Nanobody side chains against phosphoglycolate phosphatase

A helical glutamate, ringed by two tyrosines, a leucine and an aspartate from the starting nanobody, marks this site on phosphoglycolate phosphatase from an unclassified Helicobacter. All structures and binding outcomes here are computed, and none is measured.

Target: MQKEKIILFDLDGTLIDSVESIYESCCVACEKNHIQIPTLDSVRKVIGYTLEDMFFTLGACDNNINFCVEAYRLYYKSIYLQKTKMLPNATKSIQIASGFSRLGIVTTKTAKYSKELLEYLGILEYFEVIIGIEDVKFPKPHKEPILKALEKMNANILDYKVFMIGDTILDVQSAIDAKVFPIGVRSGYGDYEALNKVCEDLFEDTLEALEYIKTL

Starting nanobody: EVQLVESGGGVVQPGGSLRLSCAASGFSISNYALYWYRQAAGIERELIASIFSDGNANYVDSVKGRFTISRDNSENTMYLQMNSLRAEDTGLYYCTADDDRYNSAADVHDLYWGQGTLVTVSS

The predicted pose of the binder on its target:
């Protein structure tokens, strides 16, 4: 008899794609602050940076970076529901996973806004728990977010096969430290070379990952 | 309950000074970026000054050298010292607070607004 499974998902780069909302917000912020409007390619290269470093790289200077960040945050908040989309196969993945596993979210996003987004996308009801940045003292790569998710699911780690699916080394390290199975995907923004060095179970997307997990 | 309450507005002659305060309750400002906005009649709100949790401050050109933003985390209060006031500084002044713990591009934060305090610069 196989143990029951728990699958914890990251959001950005794993289930959802925020590139359009990020790019549009960068353009608005740059235009308002009289900085050259960036290309999509230039923004893609810096998505993983802090907002300050992102705007510095895009051409902001010390005396207007704060204004760029504020303009960005204000605009992003106004569009993130409409301009965030499911990654290819992600909705199908969640539907399939729900047939054989208990599901949770572990994200560095705010849990409040993650819940609003998942409800807007029509997938909130699949998840027993959403652990966001405000729910923990130590975010990923620390183990705490994963352990908090299991606690809120009333799940003893020894009774389940627990998987953490994510697109960055932060997700993999959090899983390793929590003593759950790390699963890497190539669907997001993470450094694939770095991910490959630390994660044996690496898949093209969540659907491919679930086909593997289902056999275990 | 989270609140921001502005005070210190009033009527002042050109060249005069005012000090605005923004008192926060229901949260600690220590992890928040804080901003002052100004809204003149018939015009959209404009961001005029910011101060991040690390104390880094920025100003738009029209107020640079005349206005000073500051924060006192122990009093949970932000200030705007306004010197050399001009008629064009007349308007409603709002403070805002934006959670500074997460500066990722793909995240949304609570943004809190005060009710505004009126500054009138007239001779």
């Amino acid at each position: 008899m196989q143990k029951e499974k728990i699958i914890l998902f990251d959001l950005d780069g794993t289930l959802i794609d925020s590139v359009e909302s990020i790019y549009e917000s960068c353009c608005v912020a740059c235009e308002k602050n009289h900085i050259q409007i960036p290309t999509l390619d230039s923004v893609r290269k810096v998505i993983g940076y802090t907002l300050e470093d992102m705007f510095f790289t895009l051409g902001a200077c010390d005396n207007n970076i704060n204004f760029c960040v504020e303009a960005y945050r204000l605009y992003y908040k106004s569009i993130y529901l409409q301009k965030t989309k499911m990654l290819p196969n992600a909705t199908k993945s969640i539907q399939i996973a729900s047939g054989f596993s208990r599901l949770g979210i572990v994200t560095t996003k705010t849990a409040k806004y993650s819940k609003e987004l998942l409800e807007y996308l029509g997938i909130l009801e699949y998840f027993e728990v959403i652990i966001g940045i405000e729910d923990v003292k130590f975010p990923k790569p620390h183990k705490e977010p994963i352990l908090k998710a299991l606690e809120k699911m009333n799940a003893n780690i020894l009774d389940y096969k627990v998987f953490m699916i994510g697109d960055t080394i932060l997700d993999v390290q959090s899983a390793i430290d929590a003593k759950v199975f790390p699963i890497g995907v190539r669907s997001g923004y993470g450094d694939y070379e770095a991910l490959n060095k630390v994660c044996e179970d690496l898949f093209e997307d969540t659907l491919e990952a679930l086909e593997y997990i289902k056999t275990l | 309950e989270v609140q921001l309450v502005e005070s210190g507005g009033g009527v002042v002659q050109p060249g005069g000074s005012l000090r605005l305060s923004c008192a926060a309750s229901g949260f600690s400002i220590s992890n928040y970026a804080l901003y002052w906005y100004r809204q003149a009649a018939g015009i959209e709100r404009e961001l005029i000054a910011s101060i991040f949790s690390d104390g880094n401050a920025n100003y738009v050109d029209s107020v640079k050298g005349r206005f000073t933003i500051s924060r006192d985390n122990s009093e949970n209060t932000m200030y705007l010292q306004m010197n050399s006031l001009r008629a064009e500084d007349t308007g409603l002044y709002y403070c805002t607070a934006d959670d500074d713990r997460y500066n990722s591009a793909a995240d949304v934060h609570d943004l809190y607004w005060g009710q505004g305090t009126l500054v009138t610069v007239s001779s």

Numbering runs sequentially along each chain, without an antibody scheme. Residues belong to the nanobody unless marked as the target's. Each mutant is built on and compared with the incumbent, the best design so far.

1. Problem: How is predicted binding affected by D98->V/L111->E in CDR3? Solution: Positively, and this mutant becomes the incumbent. D98 forms a salt bridge with target R73 but lies near the like-charged target E70; valine simply rests against the arginine. E111 keeps leucine's contact with target L74 while bringing its own negative charge near target E70. Neither mutation can be credited separately.

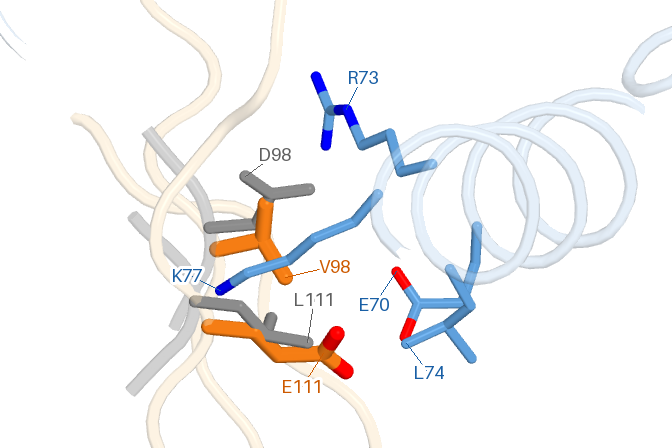
D98->V/L111->E beside target E70, R73 and L74, with old side chains gray, new ones orange and target residues blue. Here and below, any dashes link polar atoms that lie close in one sampled model; the text counts only contacts that most of the models share.

2. Problem: Does S104->F in CDR3 improve modelled binding? Solution: No, it is a large regression. Serine only grazes target L51, and the mutant cannot be placed reliably. There may be too little room for a ring.

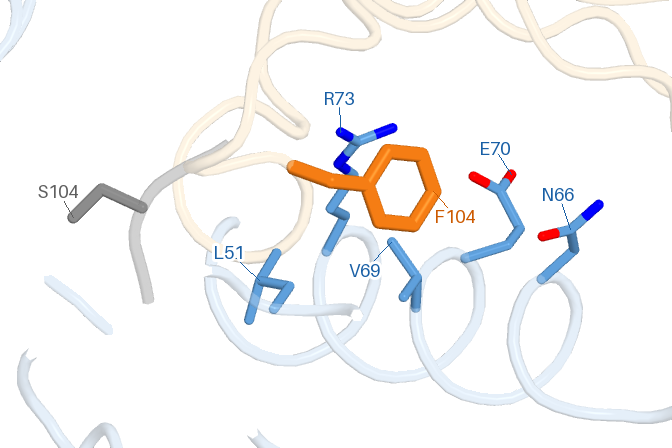
S104->F laid onto the incumbent's pose, near target L51, V69 and R73.

3. Problem: Should F52->S/N58->F in CDR2 go into affinity maturation? Solution: No; it is predicted to undermine binding. Serine gives up the ring's packing against target E52, N66 and V69. F58 touches target D62 and N66 but lacks asparagine's hydrogen bonds to their backbones. Either loss could matter.

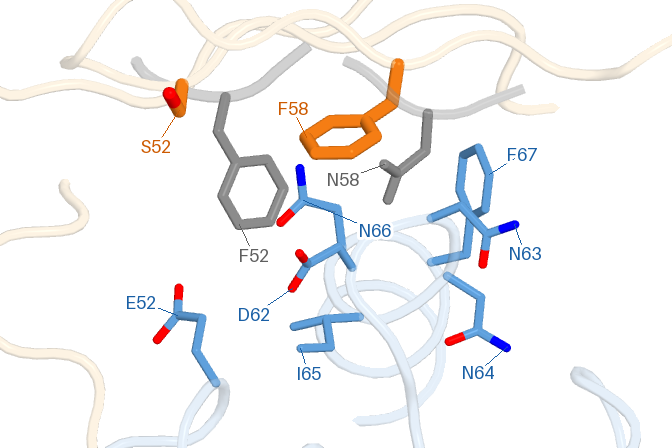
F52->S/N58->F near target E52, D62, N66 and F67.

4. Problem: Could you say whether V108->P in CDR3 improves affinity? Solution: No, predicted affinity is about steady, and the incumbent stays. Proline nestles against target Y76, K77, Y80 and Y113 as valine does, suggesting that either compact, nonpolar residue suits this aromatic patch.

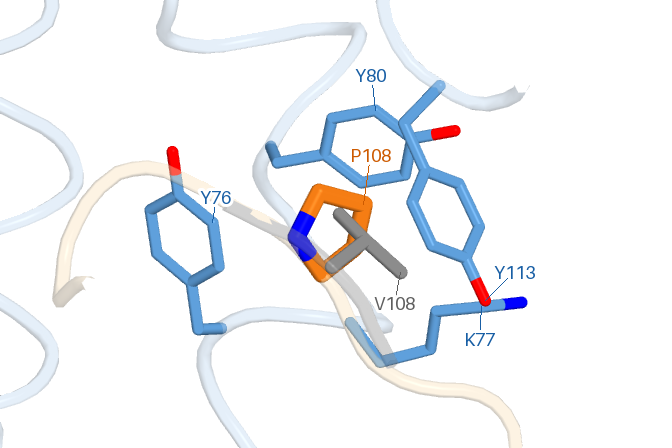
V108->P among target Y76, K77, Y80 and Y113.

5. Problem: True or false: V108->K would favor binding. Solution: False; it is expected to disfavor binding strongly. No dependable pose emerges. Valine's niche probably cannot accommodate a long, positive side chain, especially with target K77 and K112 nearby.

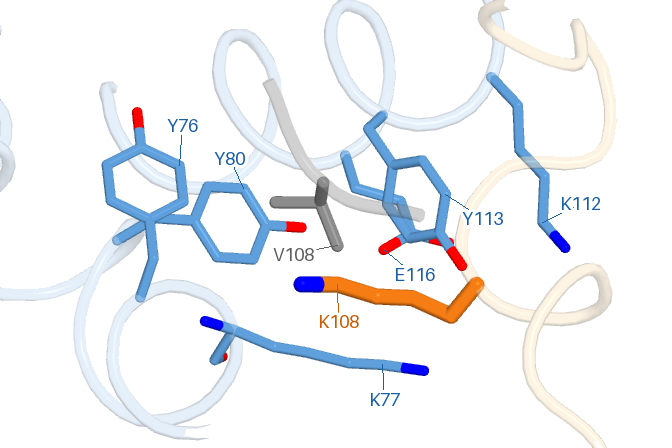
V108->K laid onto the incumbent's pose, among target Y76, K77, K112 and Y113.

6. Problem: How is computed binding affected by S50->D in CDR2? Solution: Negatively. Serine hydrogen-bonds to target N66 and lies against target F67, whereas aspartate hardly reaches either. Nearby F52 also loses contact with target E52 and V69, so a larger, charged group may unsettle this stretch.

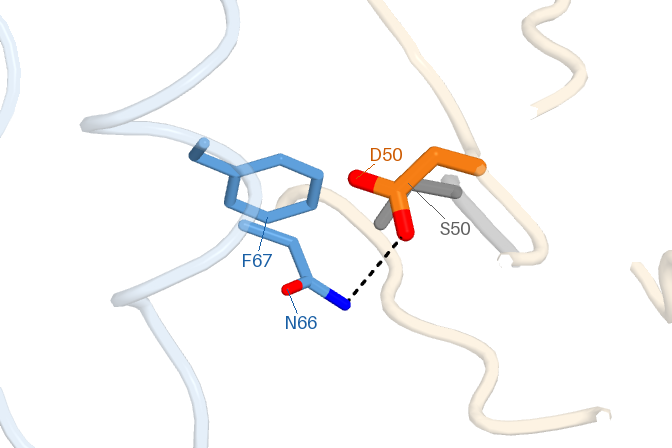
S50->D beside target N66 and F67.

7. Problem: Does N58->L represent an improvement in binding? Solution: No, a predicted regression. Leucine preserves packing against target N63, N66 and F67 but cannot make asparagine's hydrogen bonds to the backbone of target D62 and N66. The polar amide seems to supply something that size alone does not.

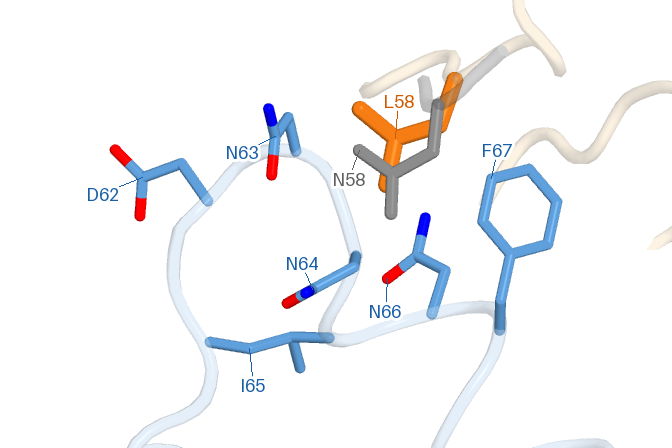
N58->L beside target D62, N63, N66 and F67.

8. Problem: Should N58->Y/A105->I go into affinity maturation? Solution: No; it seems to undermine modelled binding. Y58 loses the hydrogen bonds to the target backbone and touches only target N66. In CDR3, I105 keeps alanine's contacts and adds target I47, T50 and L51. The loss at 58 could explain the result, leaving isoleucine's own effect unknown.

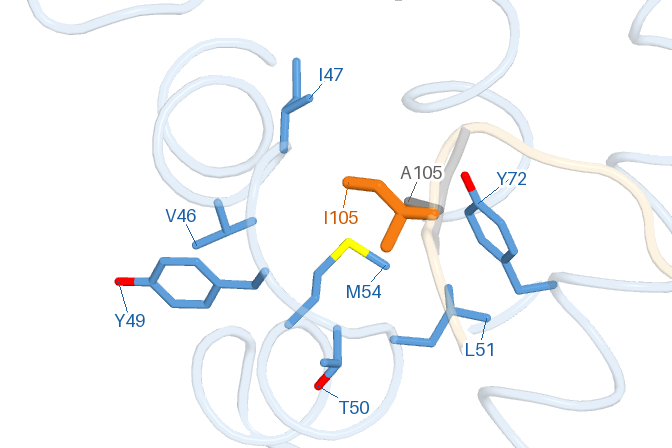
A105->I near target I47, T50, L51, M54 and Y72.

9. Problem: Could you tell me whether A57->I in CDR2 improves affinity? Solution: Yes, predicted affinity improves, making this the incumbent. Alanine merely brushes target N66, and isoleucine merely brushes target D62 and N66, while E111 loses contact with target L74. These contacts do not explain the gain.

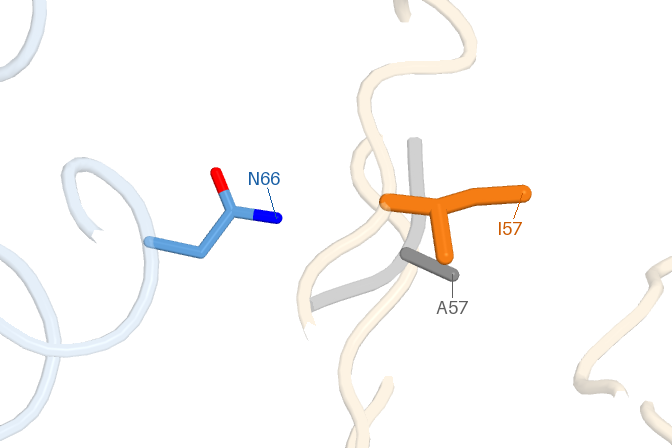
A57->I beside target N66.

10. Problem: True or false: S104->R/D107->Y in CDR3 would favor binding. Solution: False; predicted binding is far worse, with no trustworthy pose. In the incumbent, D107 lies against target K109 and hydrogen-bonds to target T110, while S104 skims target L51. Lost hydrogen bonds or added bulk at either position could be responsible.

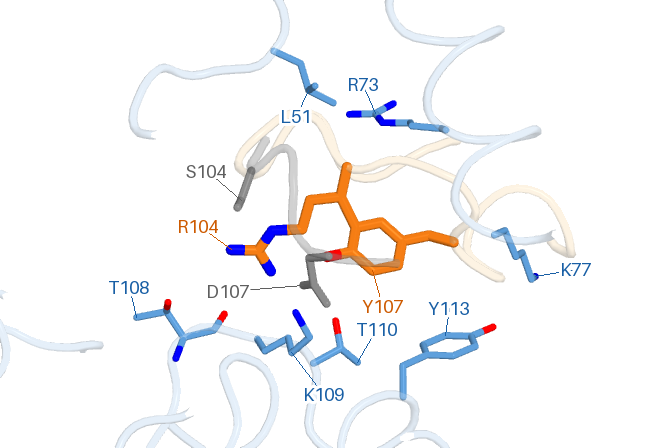
S104->R/D107->Y laid onto the incumbent's pose, near target L51, R73, K109 and T110.

11. Problem: How is predicted binding affected by S50->R? Solution: Very negatively. Arginine touches target N66 without serine's hydrogen bond, Y35 loses its hold on target E70, and F52 leaves target V69. Since aspartate also fares poorly, position 50 probably needs a small, neutral, polar residue.

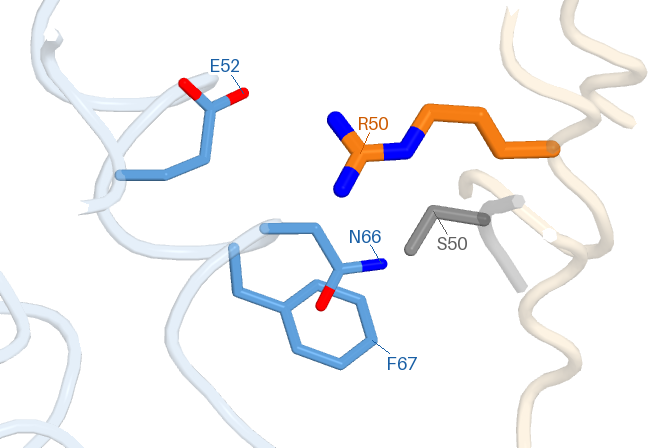
S50->R near target E52, N66 and F67.

12. Problem: Does D110->L in CDR3 improve computed binding? Solution: No, it is a regression. Aspartate forms salt bridges with target K77 and K112 and a hydrogen bond with target Y113. Leucine instead meets target T110 and E134. New contacts from R101 to target I133 and V136 apparently do not compensate.

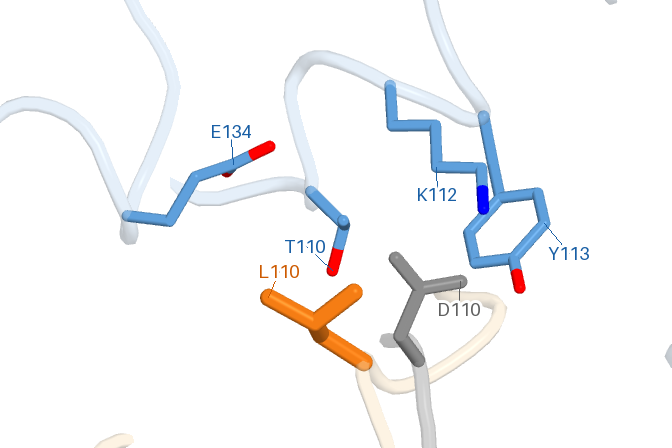
D110->L with the incumbent laid onto the mutant's pose, near target T110, K112, Y113 and E134.

13. Problem: Should A105->P go into affinity maturation? Solution: Yes; it is predicted to boost binding and joins the incumbent. Proline retains alanine's packing against target I22, M54 and Y72 and its backbone hydrogen bond to that tyrosine, and adds target L51. The ring may fill this hydrophobic pocket better and stiffen CDR3.

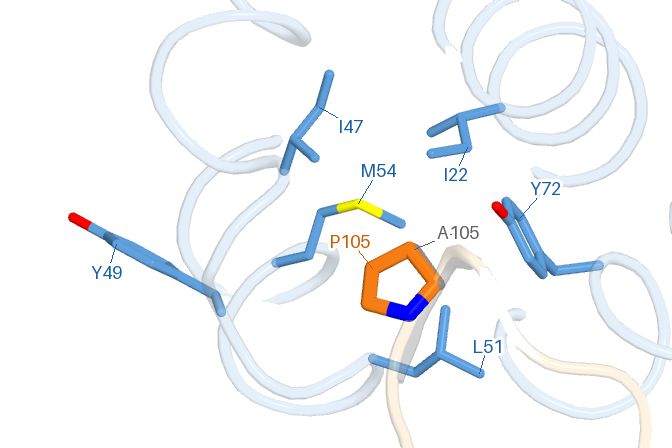
A105->P among target I22, L51, M54 and Y72.

14. Problem: Would you say whether D110->Q improves affinity? Solution: No, expected affinity drops sharply, and the mutant finds no convincing pose. Glutamine can hydrogen-bond but, like leucine, cannot form salt bridges with target K77 and K112. The negative charge therefore seems important, though the contacts do not explain why this drop is steeper.

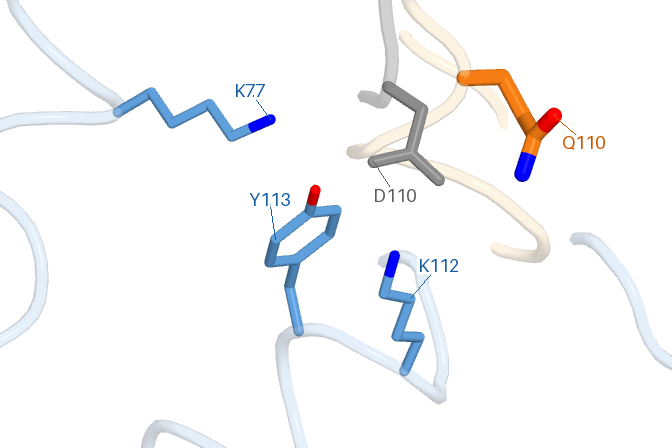
D110->Q laid onto the incumbent's pose, near target K77, K112 and Y113.

15. Problem: True or false: A106->Y in CDR3 would favor binding. Solution: True, as modelled, and this mutant becomes the incumbent. Alanine offers only backbone hydrogen bonds to target Y76 and K109. Tyrosine keeps them and reaches target D12, S18, I22, I47 and Y189. That added surface likely outweighs losses elsewhere, including P105's packing against target Y72.

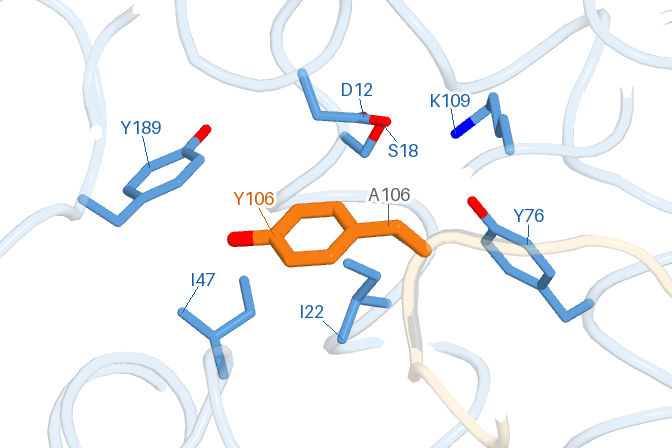
A106->Y among target D12, S18, I22, I47 and Y189.

16. Problem: How is predicted binding affected by Y35->R in CDR1? Solution: Very negatively. Tyrosine hydrogen-bonds to both target E70 and target R73. Arginine gains a salt bridge with the former but puts positive charge beside the latter, and L47 and S50 lose contacts. A neutral, polar side chain seems better suited to this oppositely charged pair.

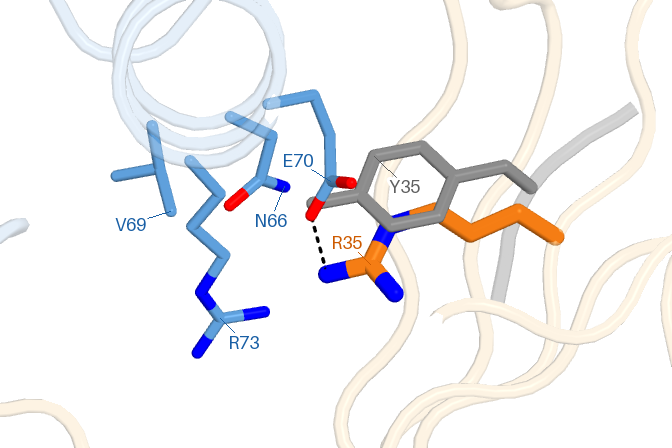
Y35->R near target N66, E70 and R73.

17. Problem: Does F52->L represent an improvement in binding? Solution: No, a computed regression. Phenylalanine spans target E52, N66 and V69, whereas leucine reaches only target N66. Y35 also loses its hydrogen bond to target E70. The broad ring appears useful, consistent with the mutant carrying serine here.

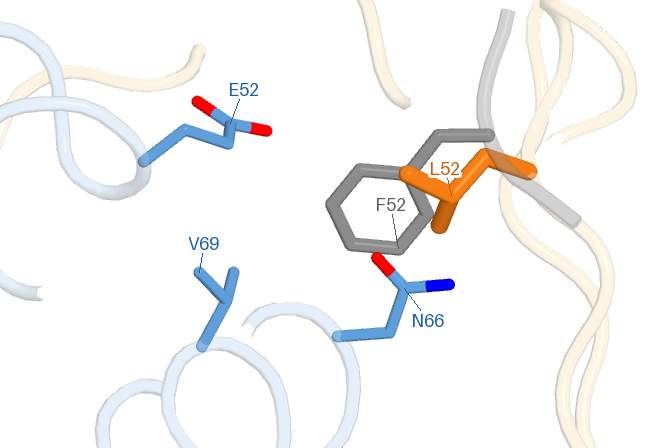
F52->L beside target E52, N66 and V69.

The best design overall carries A57->I/D98->V/A105->P/A106->Y/L111->E. Its interface is confidently modelled, and it is predicted to bind far better than the start.

Final nanobody: EVQLVESGGGVVQPGGSLRLSCAASGFSISNYALYWYRQAAGIERELIASIFSDGNINYVDSVKGRFTISRDNSENTMYLQMNSLRAEDTGLYYCTAVDDRYNSPYDVHDEYWGQGTLVTVSS

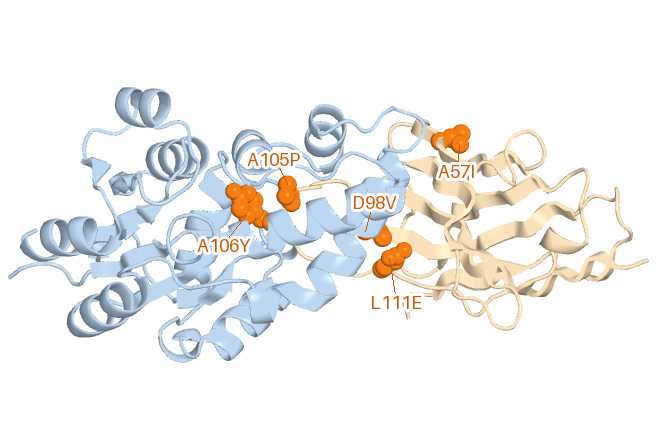
The whole final complex, with the target pale blue, the nanobody pale orange and side chains that differ from the start as orange spheres.

Against this target, the predictions favor a CDR3 that combines close packing with well-placed charge: proline at 105 in the hydrophobic pocket, tyrosine at 106 reaching toward target I47 and Y189, compact valine or proline at 108 among the target's tyrosines, and aspartate at 110 facing target K77 and K112. N103 and D107 add hydrogen bonds. V98 and E111 are supported only as a pair.

Along the target's stretch from D62 to R73, they favor neutral hydrogen bonding from Y35, S50 and N58, with an aromatic ring at 52. Isoleucine at 57 is preferred to alanine for no evident reason. They argue against bulky residues at 104, lysine at 108, charge at 50, arginine at 35, shrinking F52, and giving up either the amide at 58 or the negative charge at 110.